The target is a cytochrome c family protein from Sandaracinus amylolyticus.

Target sequence: MRSAPSLALALVLASCGASSAAPTAPTPTEAAGPPRPWAELSRDERAAHMAREVLPRMTDLFVAYDPSRYDAFTCATCHGEGAREREYAMPNPALLPLWPTGTEGQHQTVRDHPEGVRFMYSRVMPAMQALLGAPEFDASTGEGFSCFACHPHAQ

Starting minibinder sequence: MNIEKIFRELEKTDDPRELRFVKRVRKMYMAKKNAGASEEELEKFLKIAIFFVFVVFEEVSDDDVDRRVDEVLAL

Modelled complex:
């Protein structure tokens, strides 16, 4: 005797001010990583992954965190104005410059923005690591994902 | 400061992200020490890193965080 059919999650997503692609049911997983290592993807494969997996997940996180600030979340929210013309280069110089671990600048940033820093570290960083298939940054190898993947270094 | 006791205390967490951050701080501390950083520079670095741990991973309130950091540094 077979068990009852698996519960499928069906979700209709409508994007205001963006293309109205038909939504698919999201799978409740630890964020969908790329089909192959990020370095092996073509430019078109990276763009497709950004549009299909990264953008919807980041939109959900940022809108849930601060809906008034992020009511029009797009590729430009992370990559900056003129992102396409800059070939989606990162870091985005318009984002808040950040300081290294253990510096007075970092101390002041965390004291001034504790909830924002928690959001970045607890929600955004893990999701992006999974979405890119990237480990946390490791200074000994110079590889991995850090806040400086998006944010410029402070001076 | 008793560095071994401090890091042993910080490494008691069961949050794997917090643990990775703490281990990175230990590596950074040793690198700074080996590069000749003063005791004052090392203490300032560690104070700020522990502050980060308590605010970001342990969600310690503004009212308590400075006291909690000082308690750890005094181990």
């Amino acid at each position: 005797m077979r068990s009852a059919p698996s519960l499928a999650l069906a979700l209709v997503l409508a994007s205001c001010g963006a293309s109205s692609a038909a939504p698919t049911a999201p799978t409740p997983t630890e964020a969908a990583g790329p089909p192959r290592p990020w370095a092996e993807l073509s430019r078109d494969e990276r763009a497709a992954h950004m549009a299909r997996e990264v953008l919807p997940r980041m939109t959900d996180l940022f809108v849930a965190y601060d809906p008034s600030r992020y009511d029009a979340f797009t590729c430009a929210t992370c990559h900056g104005e003129g992102a396409r013309e800059r070939e989606y280069a990162m870091p985005n110089p318009a984002l808040l410059p950040l300081w290294p671990t253990g510096t007075e600048g970092q101390h002041q940033t965390v004291r001034d923005h504790p909830e924002g820093v928690r959001f970045m570290y607890s929600r955004v960083m893990p999701a992006m690591q999974a979405l890119l298939g990237a480990p946390e940054f490791d200074a000994s190898t110079g590889e991995g994902f850090s806040c400086f993947a998006c944010h410029p270094h402070a001076q | 400061m008793n560095i071994e006791k401090i890091f042993r205390e910080l490494e008691k967490t069961d949050d794997p992200r917090e643990l990775r951050f703490v281990k990175r701080v230990r590596k950074m501390y040793m690198a700074k020490k080996n590069a000749g950083a003063s005791e004052e520079e090392l203490e300032k670095f560690l104070k700020i890193a522990i502050f980060f741990v308590f605010v970001v991973f342990e969600e310690v309130s503004d009212d308590d965080v400075d006291r909690r950091v000082d308690e750890v540094l005094a181990l």

Every structure here, and every gain, loss or tie in binding, is a computed estimate rather than a measurement.

## Mutant 1

The p.Lys44Asn variant's predicted affinity is about the same as that of the running best, here the starting design. In binder helix 3, Lys44 only grazes the target's Glu104, whereas Asn44 hydrogen-bonds to it. An exposed hydrogen bond competes with water, which may be why it adds so little. Lys44 stays.

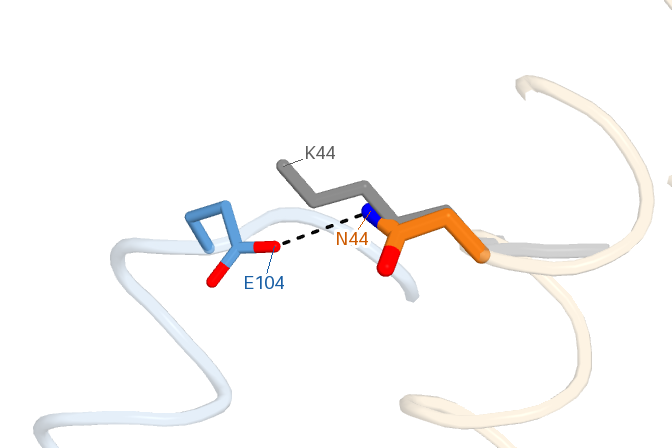
The p.Lys44Asn swap beside Glu104, with the old side chain in gray, the new one in orange and target residues in blue. These views use one predicted model apiece and draw its polar contacts as dashes; the description keeps to bonds found in a majority of the models.

## Mutant 2

Modelled binding under p.Phe52Leu is impaired. Phe52, in helix 3, rests against the target's Gln106, Val110, Val117 and Tyr121. Leucine keeps Gln106 and Val110 but loses Val117 and Tyr121, suggesting that this largely hydrophobic patch needs the reach of the ring. Phe52 stays.

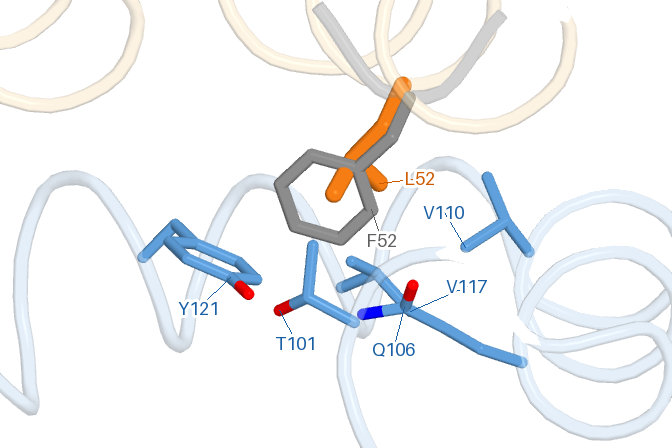
The p.Phe52Leu swap among target residues Gln106, Val110, Val117 and Tyr121.

## Mutant 3

The p.Arg17Asn swap leaves predicted affinity roughly as is. Arg17, in helix 2, lies against the target's Ser122 and Pro126, while the shorter asparagine finds no lasting partner. Elsewhere, binder Val56 picks up the target's Arg118. The Arg17 contacts seem either minor or offset by that gain, and the swap is not kept.

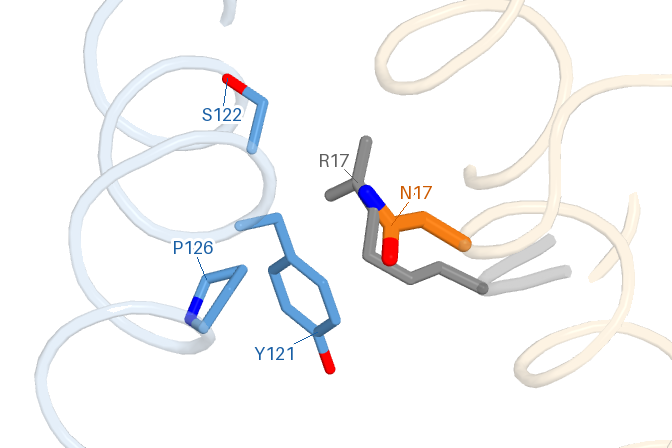
The p.Arg17Asn swap near target residues Tyr121, Ser122 and Pro126.

## Mutant 4

For p.Phe45Asn, the prediction is that binding is down. Phe45, in helix 3, covers the target's loop residue Gly102, which asparagine hardly reaches. Glycine leaves its backbone exposed, and a broad ring probably covers that surface better than a small polar amide does. Phe45 stays.

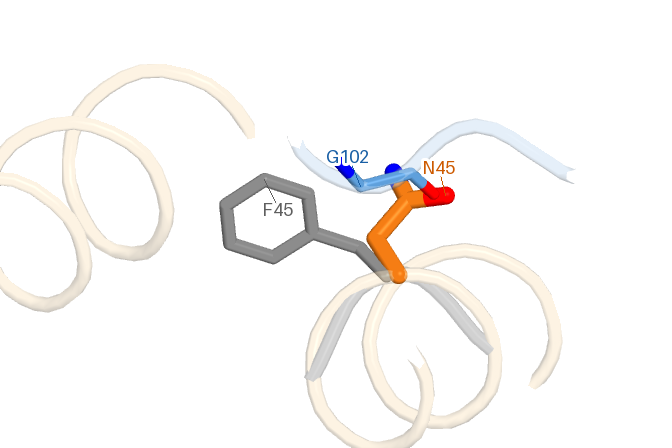
The p.Phe45Asn swap at the target's Gly102, with the old binder overlaid on the new pose.

## Mutant 5

The p.Val55Leu variant's computed affinity is lower than that of the running best. Val55, in helix 3, meets the target's Val110 and Pro114, and its backbone hydrogen-bonds to the target's Arg118. Leucine keeps all this and also leans on Arg118, to which the binder's Val60 backbone now bonds too. These added contacts do not explain the loss. Val55 stays.

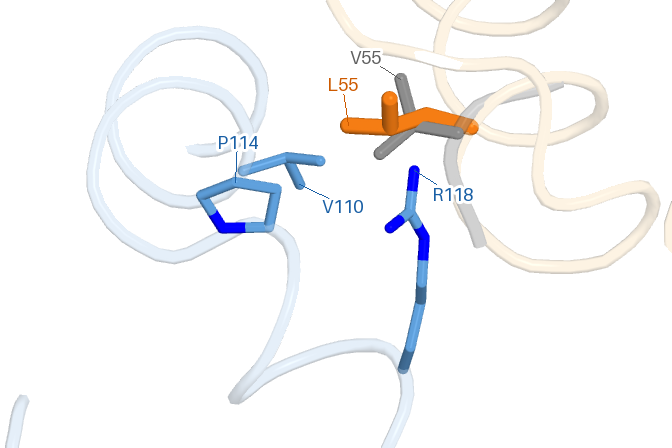
The p.Val55Leu swap with target residues Val110, Pro114 and Arg118.

## Mutant 6

Predicted binding under p.Arg20Gln/p.Val56Phe is severely impaired. In the running best, Arg20 of helix 2 forms a salt bridge with the target's Glu136, and Val56 of helix 3 sits against the target's Tyr121. The mutant cannot be placed reliably, so its contacts are unknown. Lost charge, added bulk or both could be responsible, and neither swap is kept.

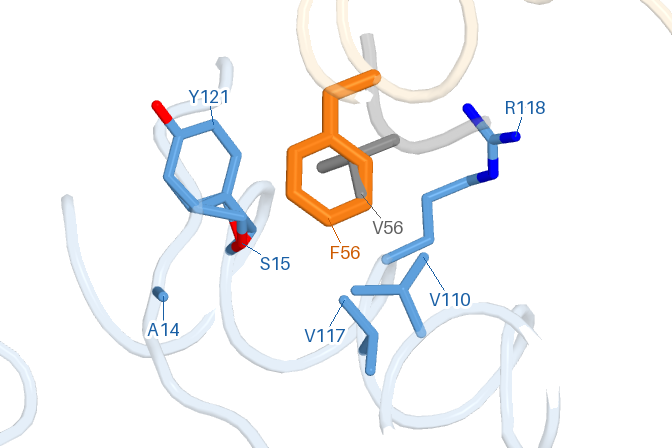
The p.Val56Phe swap, with target residues including Val110, Val117, Arg118 and Tyr121.

## Mutant 7

The p.Arg24Leu swap leaves expected affinity about where it is. Arg24, in helix 2, hydrogen-bonds to the target's Tyr121. Leucine gives that up for a nonpolar contact with Ala139 in a target loop, apparently an even trade. The running best is unchanged.

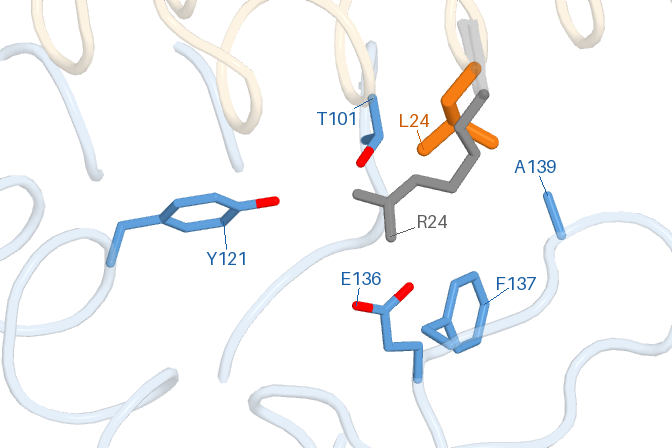
The p.Arg24Leu swap near target residues Tyr121, Phe137 and Ala139.

## Mutant 8

For p.Arg24Gln, the computed call is that binding is up. Glutamine also gives up the bond to the target's Tyr121, but it settles against the target's Asp138 and Ala139 and hydrogen-bonds to the backbone of Phe137 and Ala139. Its amide can both donate and accept hydrogen bonds, which plausibly suits this loop in a way leucine cannot. This mutant becomes the running best.

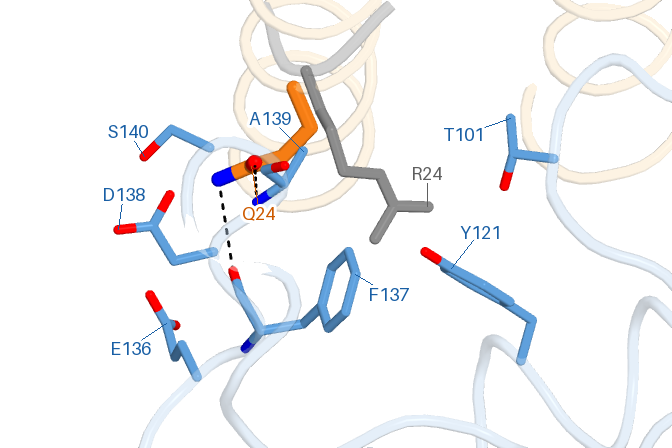
The p.Arg24Gln swap with the target's Tyr121 and the loop from Glu136 to Ser140.

## Mutant 9

With Gln24 in place, the p.Val55Leu variant's predicted affinity is lower than that of the running best. Like valine, leucine touches the target's Val110 and Pro114 and keeps the backbone bond to Arg118. The contacts again offer no explanation, but a loss on both backgrounds hints that leucine's shape fits poorly here. Val55 stays.

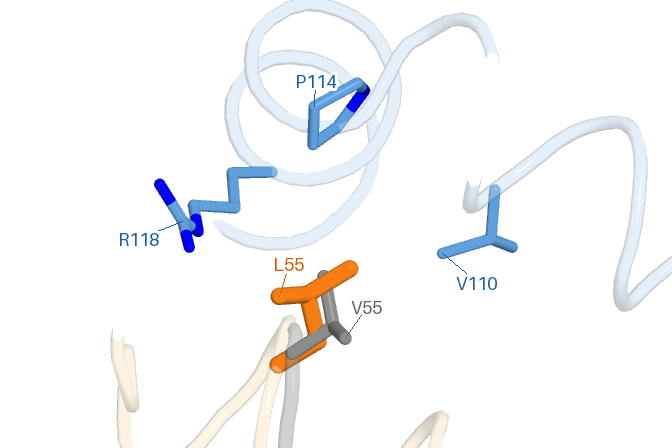
The p.Val55Leu swap beside target residues Val110, Pro114 and Arg118.

## Mutant 10

Modelled binding under p.Phe45Leu/p.Val55Leu is greatly impaired. Leu45 only brushes the target's Gly102, and Leu55 loses the backbone bond to the target's Arg118. Binder Val56 shifts from the target's Tyr121 to Val117, binder Met28 leaves Ala139, and binder Glu59 gains a salt bridge with Arg118.

The drop exceeds that of p.Val55Leu alone, so removing the ring at position 45 probably adds to the cost, in line with p.Phe45Asn. Neither swap is kept.

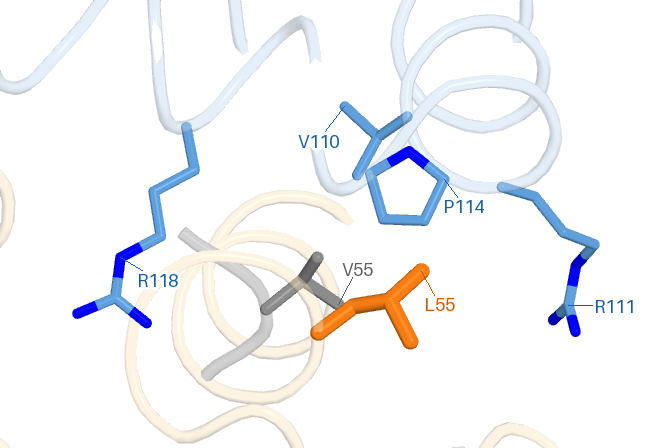
The p.Val55Leu swap with target residues Val110, Arg111, Pro114 and Arg118.

## Mutant 11

The p.Lys27Arg/p.Val55Ile pair improves predicted affinity. In helix 2, Arg27 keeps lysine's salt bridge with the target's Asp138 and adds a hydrogen bond to Ser140. Ile55 makes the same contacts as valine and, unlike leucine, shares its branching next to the backbone.

Binder Arg20 gains a bond to the target's Phe137 backbone as Gln24 loses its own, and binder Met28 reaches Ser140. Binder Phe52 loses the target's Val117, and binder Asp62 loses a salt bridge with Arg111. Neither swap can take sole credit, and both enter the running best.

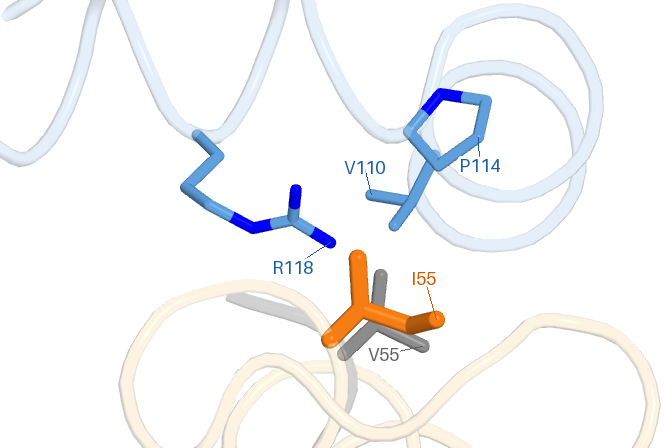
The p.Val55Ile swap against target residues Val110, Pro114 and Arg118.

## Mutant 12

For p.Phe51Pro/p.Asp62Asn, the prediction is that binding is about flat. Phe51, in helix 3, spans the target's His107, Val110 and Arg111. Proline retains only His107, which binder Ile48 no longer touches. In the binder loop, Asp62 merely skims the target's Pro114, whereas Asn62 lies along Arg111 and hydrogen-bonds to it through both side chain and backbone. The gain may offset the loss, so the tie does not show that Phe51 is dispensable. Neither swap is kept.

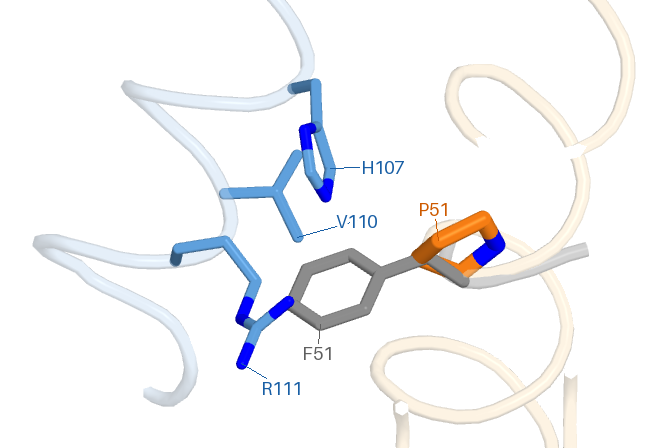
The p.Phe51Pro swap facing target residues His107, Val110 and Arg111.

## Mutant 13

The p.Ile48Lys/p.Ile55Trp variant's expected affinity is lower than that of the running best. Ile48, in helix 3, touches the target's Gly102, Thr103, Glu104 and His107. Lysine loses Gly102, and binder Lys44 loses the salt bridge it makes with Glu104 in the running best.

Trp55 keeps isoleucine's contacts, leans on the target's Arg118 and hydrogen-bonds to the Pro114 backbone. Charge at 48 or bulk at 55 may outweigh these gains, and both swaps are dropped.

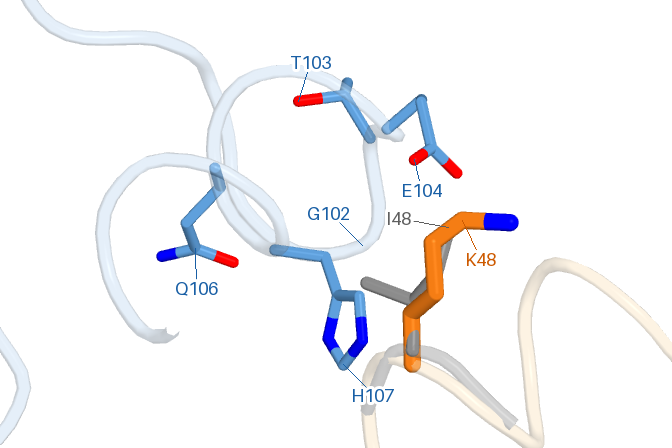
The p.Ile48Lys swap near target residues Gly102, Thr103, Glu104 and His107.

## Mutant 14

Computed binding under p.Arg17Trp/p.Arg20Ser is badly impaired. Trp17 touches the target's Pro126 and Gln129 but lacks arginine's bond to the Ser122 backbone. Ser20 trades the salt bridge with the target's Glu136 for a hydrogen bond and cannot reach the Phe137 backbone, which binder Gln24 takes up again. Since position 17 tolerates asparagine in the starting design, losing Arg20 is the likelier cause, though it is not tested alone. Both arginines stay.

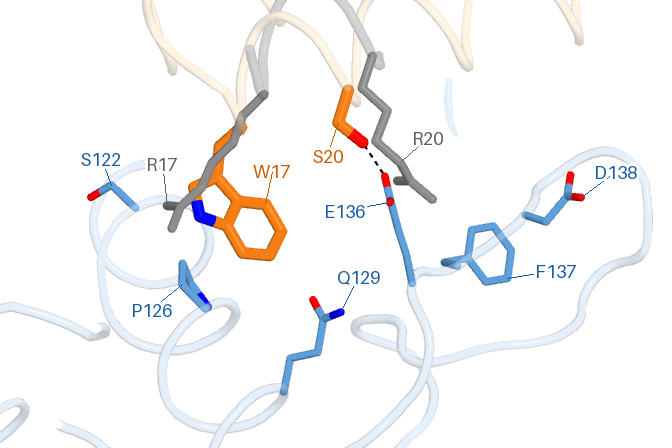
The p.Arg17Trp/p.Arg20Ser swaps with target residues Ser122, Pro126, Gln129, Glu136 and Phe137.

## Mutant 15

The p.Met28Tyr/p.Phe52Leu pair sharply weakens predicted affinity. Met28, in helix 2, nestles among the target's Thr101, Ala139 and Ser140, where the stiffer tyrosine makes no consistent contact. Leu52 again falls short of the target's Tyr121. Binder Phe21 also leaves Thr101, and binder Arg20 loses its bond to Phe137. The milder loss from p.Phe52Leu alone, on the starting design, suggests that both swaps contribute. Neither is kept.

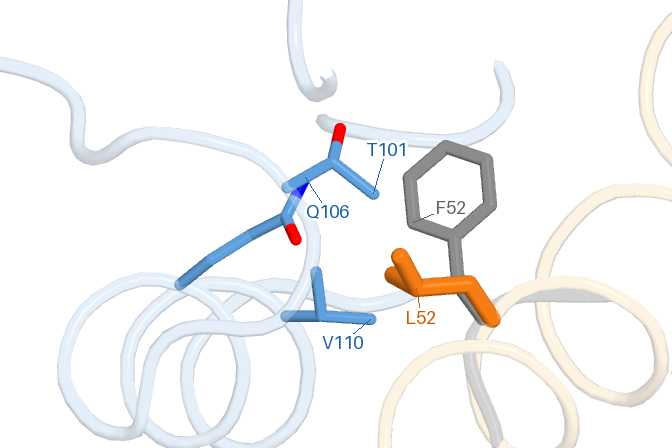
The p.Phe52Leu swap near target residues Thr101, Gln106 and Val110, with the old binder overlaid on the new pose.

## Mutant 16

For p.Val56Glu, the modelled call is that binding is far down. Val56 sits against the target's Arg118 and Tyr121. Glutamate keeps only Tyr121 and forms no salt bridge with the arginine. Binder Ile55 also loses the target's Val110, binder Arg20 its bond to Phe137, and binder Lys44 its salt bridge with Glu104. An unpaired charge in this snug spot probably unsettles the wider interface. Val56 stays.

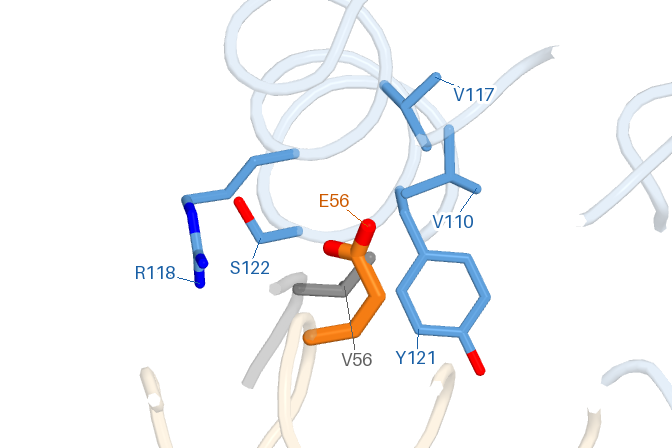
The p.Val56Glu swap among target residues Val110, Val117, Arg118 and Tyr121.

## Mutant 17

The p.Met28Asn/p.Asp62Trp variant's predicted affinity is much lower than that of the running best. Asn28 keeps the target's Ala139 but loses Thr101 and Ser140, while Trp62 gains contact with the target's Arg111 and Pro114. Binder Arg20, Gln24 and Arg27 each lose a contact with the target loop from Phe137 to Ser140, though Gln24 regains Phe137. A looser hold on that loop may explain the drop, but the swaps are not separated. Neither is kept.

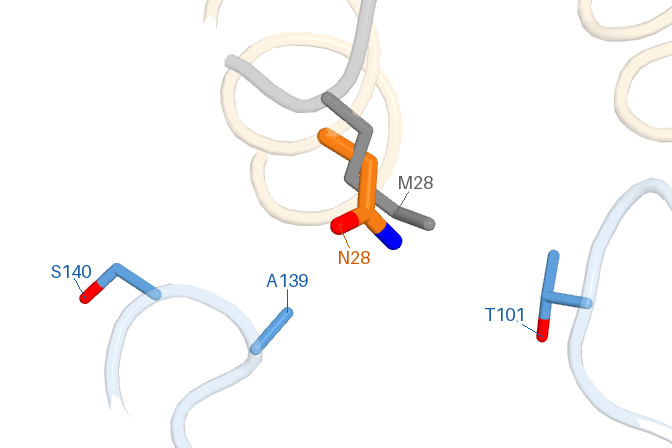
The p.Met28Asn swap with target residues Thr101, Ala139 and Ser140.

## What the target wants

The best design overall is mutant 11, which carries p.Arg24Gln/p.Lys27Arg/p.Val55Ile. It has a confidently modelled interface and is predicted to bind better than the starting design.

Final sequence: MNIEKIFRELEKTDDPRELRFVKQVRRMYMAKKNAGASEEELEKFLKIAIFFVFIVFEEVSDDDVDRRVDEVLAL

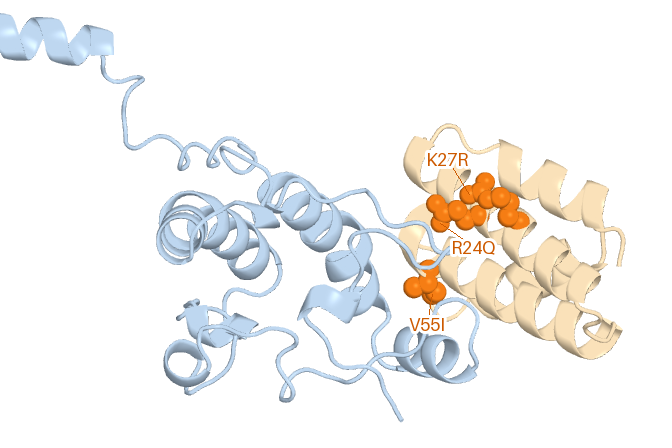
The final complex, with the target in pale blue, the binder in pale orange and the side chains that differ from the start as orange spheres.

Along binder helix 3, the predictions favor hydrophobic side chains of the right shape. They prefer phenylalanine at 45, over the target's Gly102, and at 52, against Val110 and Tyr121. Near the target's Pro114 and Arg118 they favor compact, beta-branched residues: isoleucine or valine at 55 and valine at 56. Binder Ile48 and Phe51 add to this face, though neither is tested alone.

Along helix 2, the predictions favor long polar side chains that engage the target loop from Glu136 to Ser140. The clearest case is glutamine at 24, which bonds to the loop's backbone. Paired swaps also support arginine at 20 and 27, facing the target's Glu136 and Asp138, and a flexible methionine at 28. Binder positions 17 and 44 look more forgiving, at least toward asparagine.

The predictions argue against shrinking the rings at 45 and 52, placing leucine at 55 or putting glutamate at 56. Less directly, they warn against replacing Arg20 or Met28, and against adding bulk at 55 or 56 for the sake of extra contacts.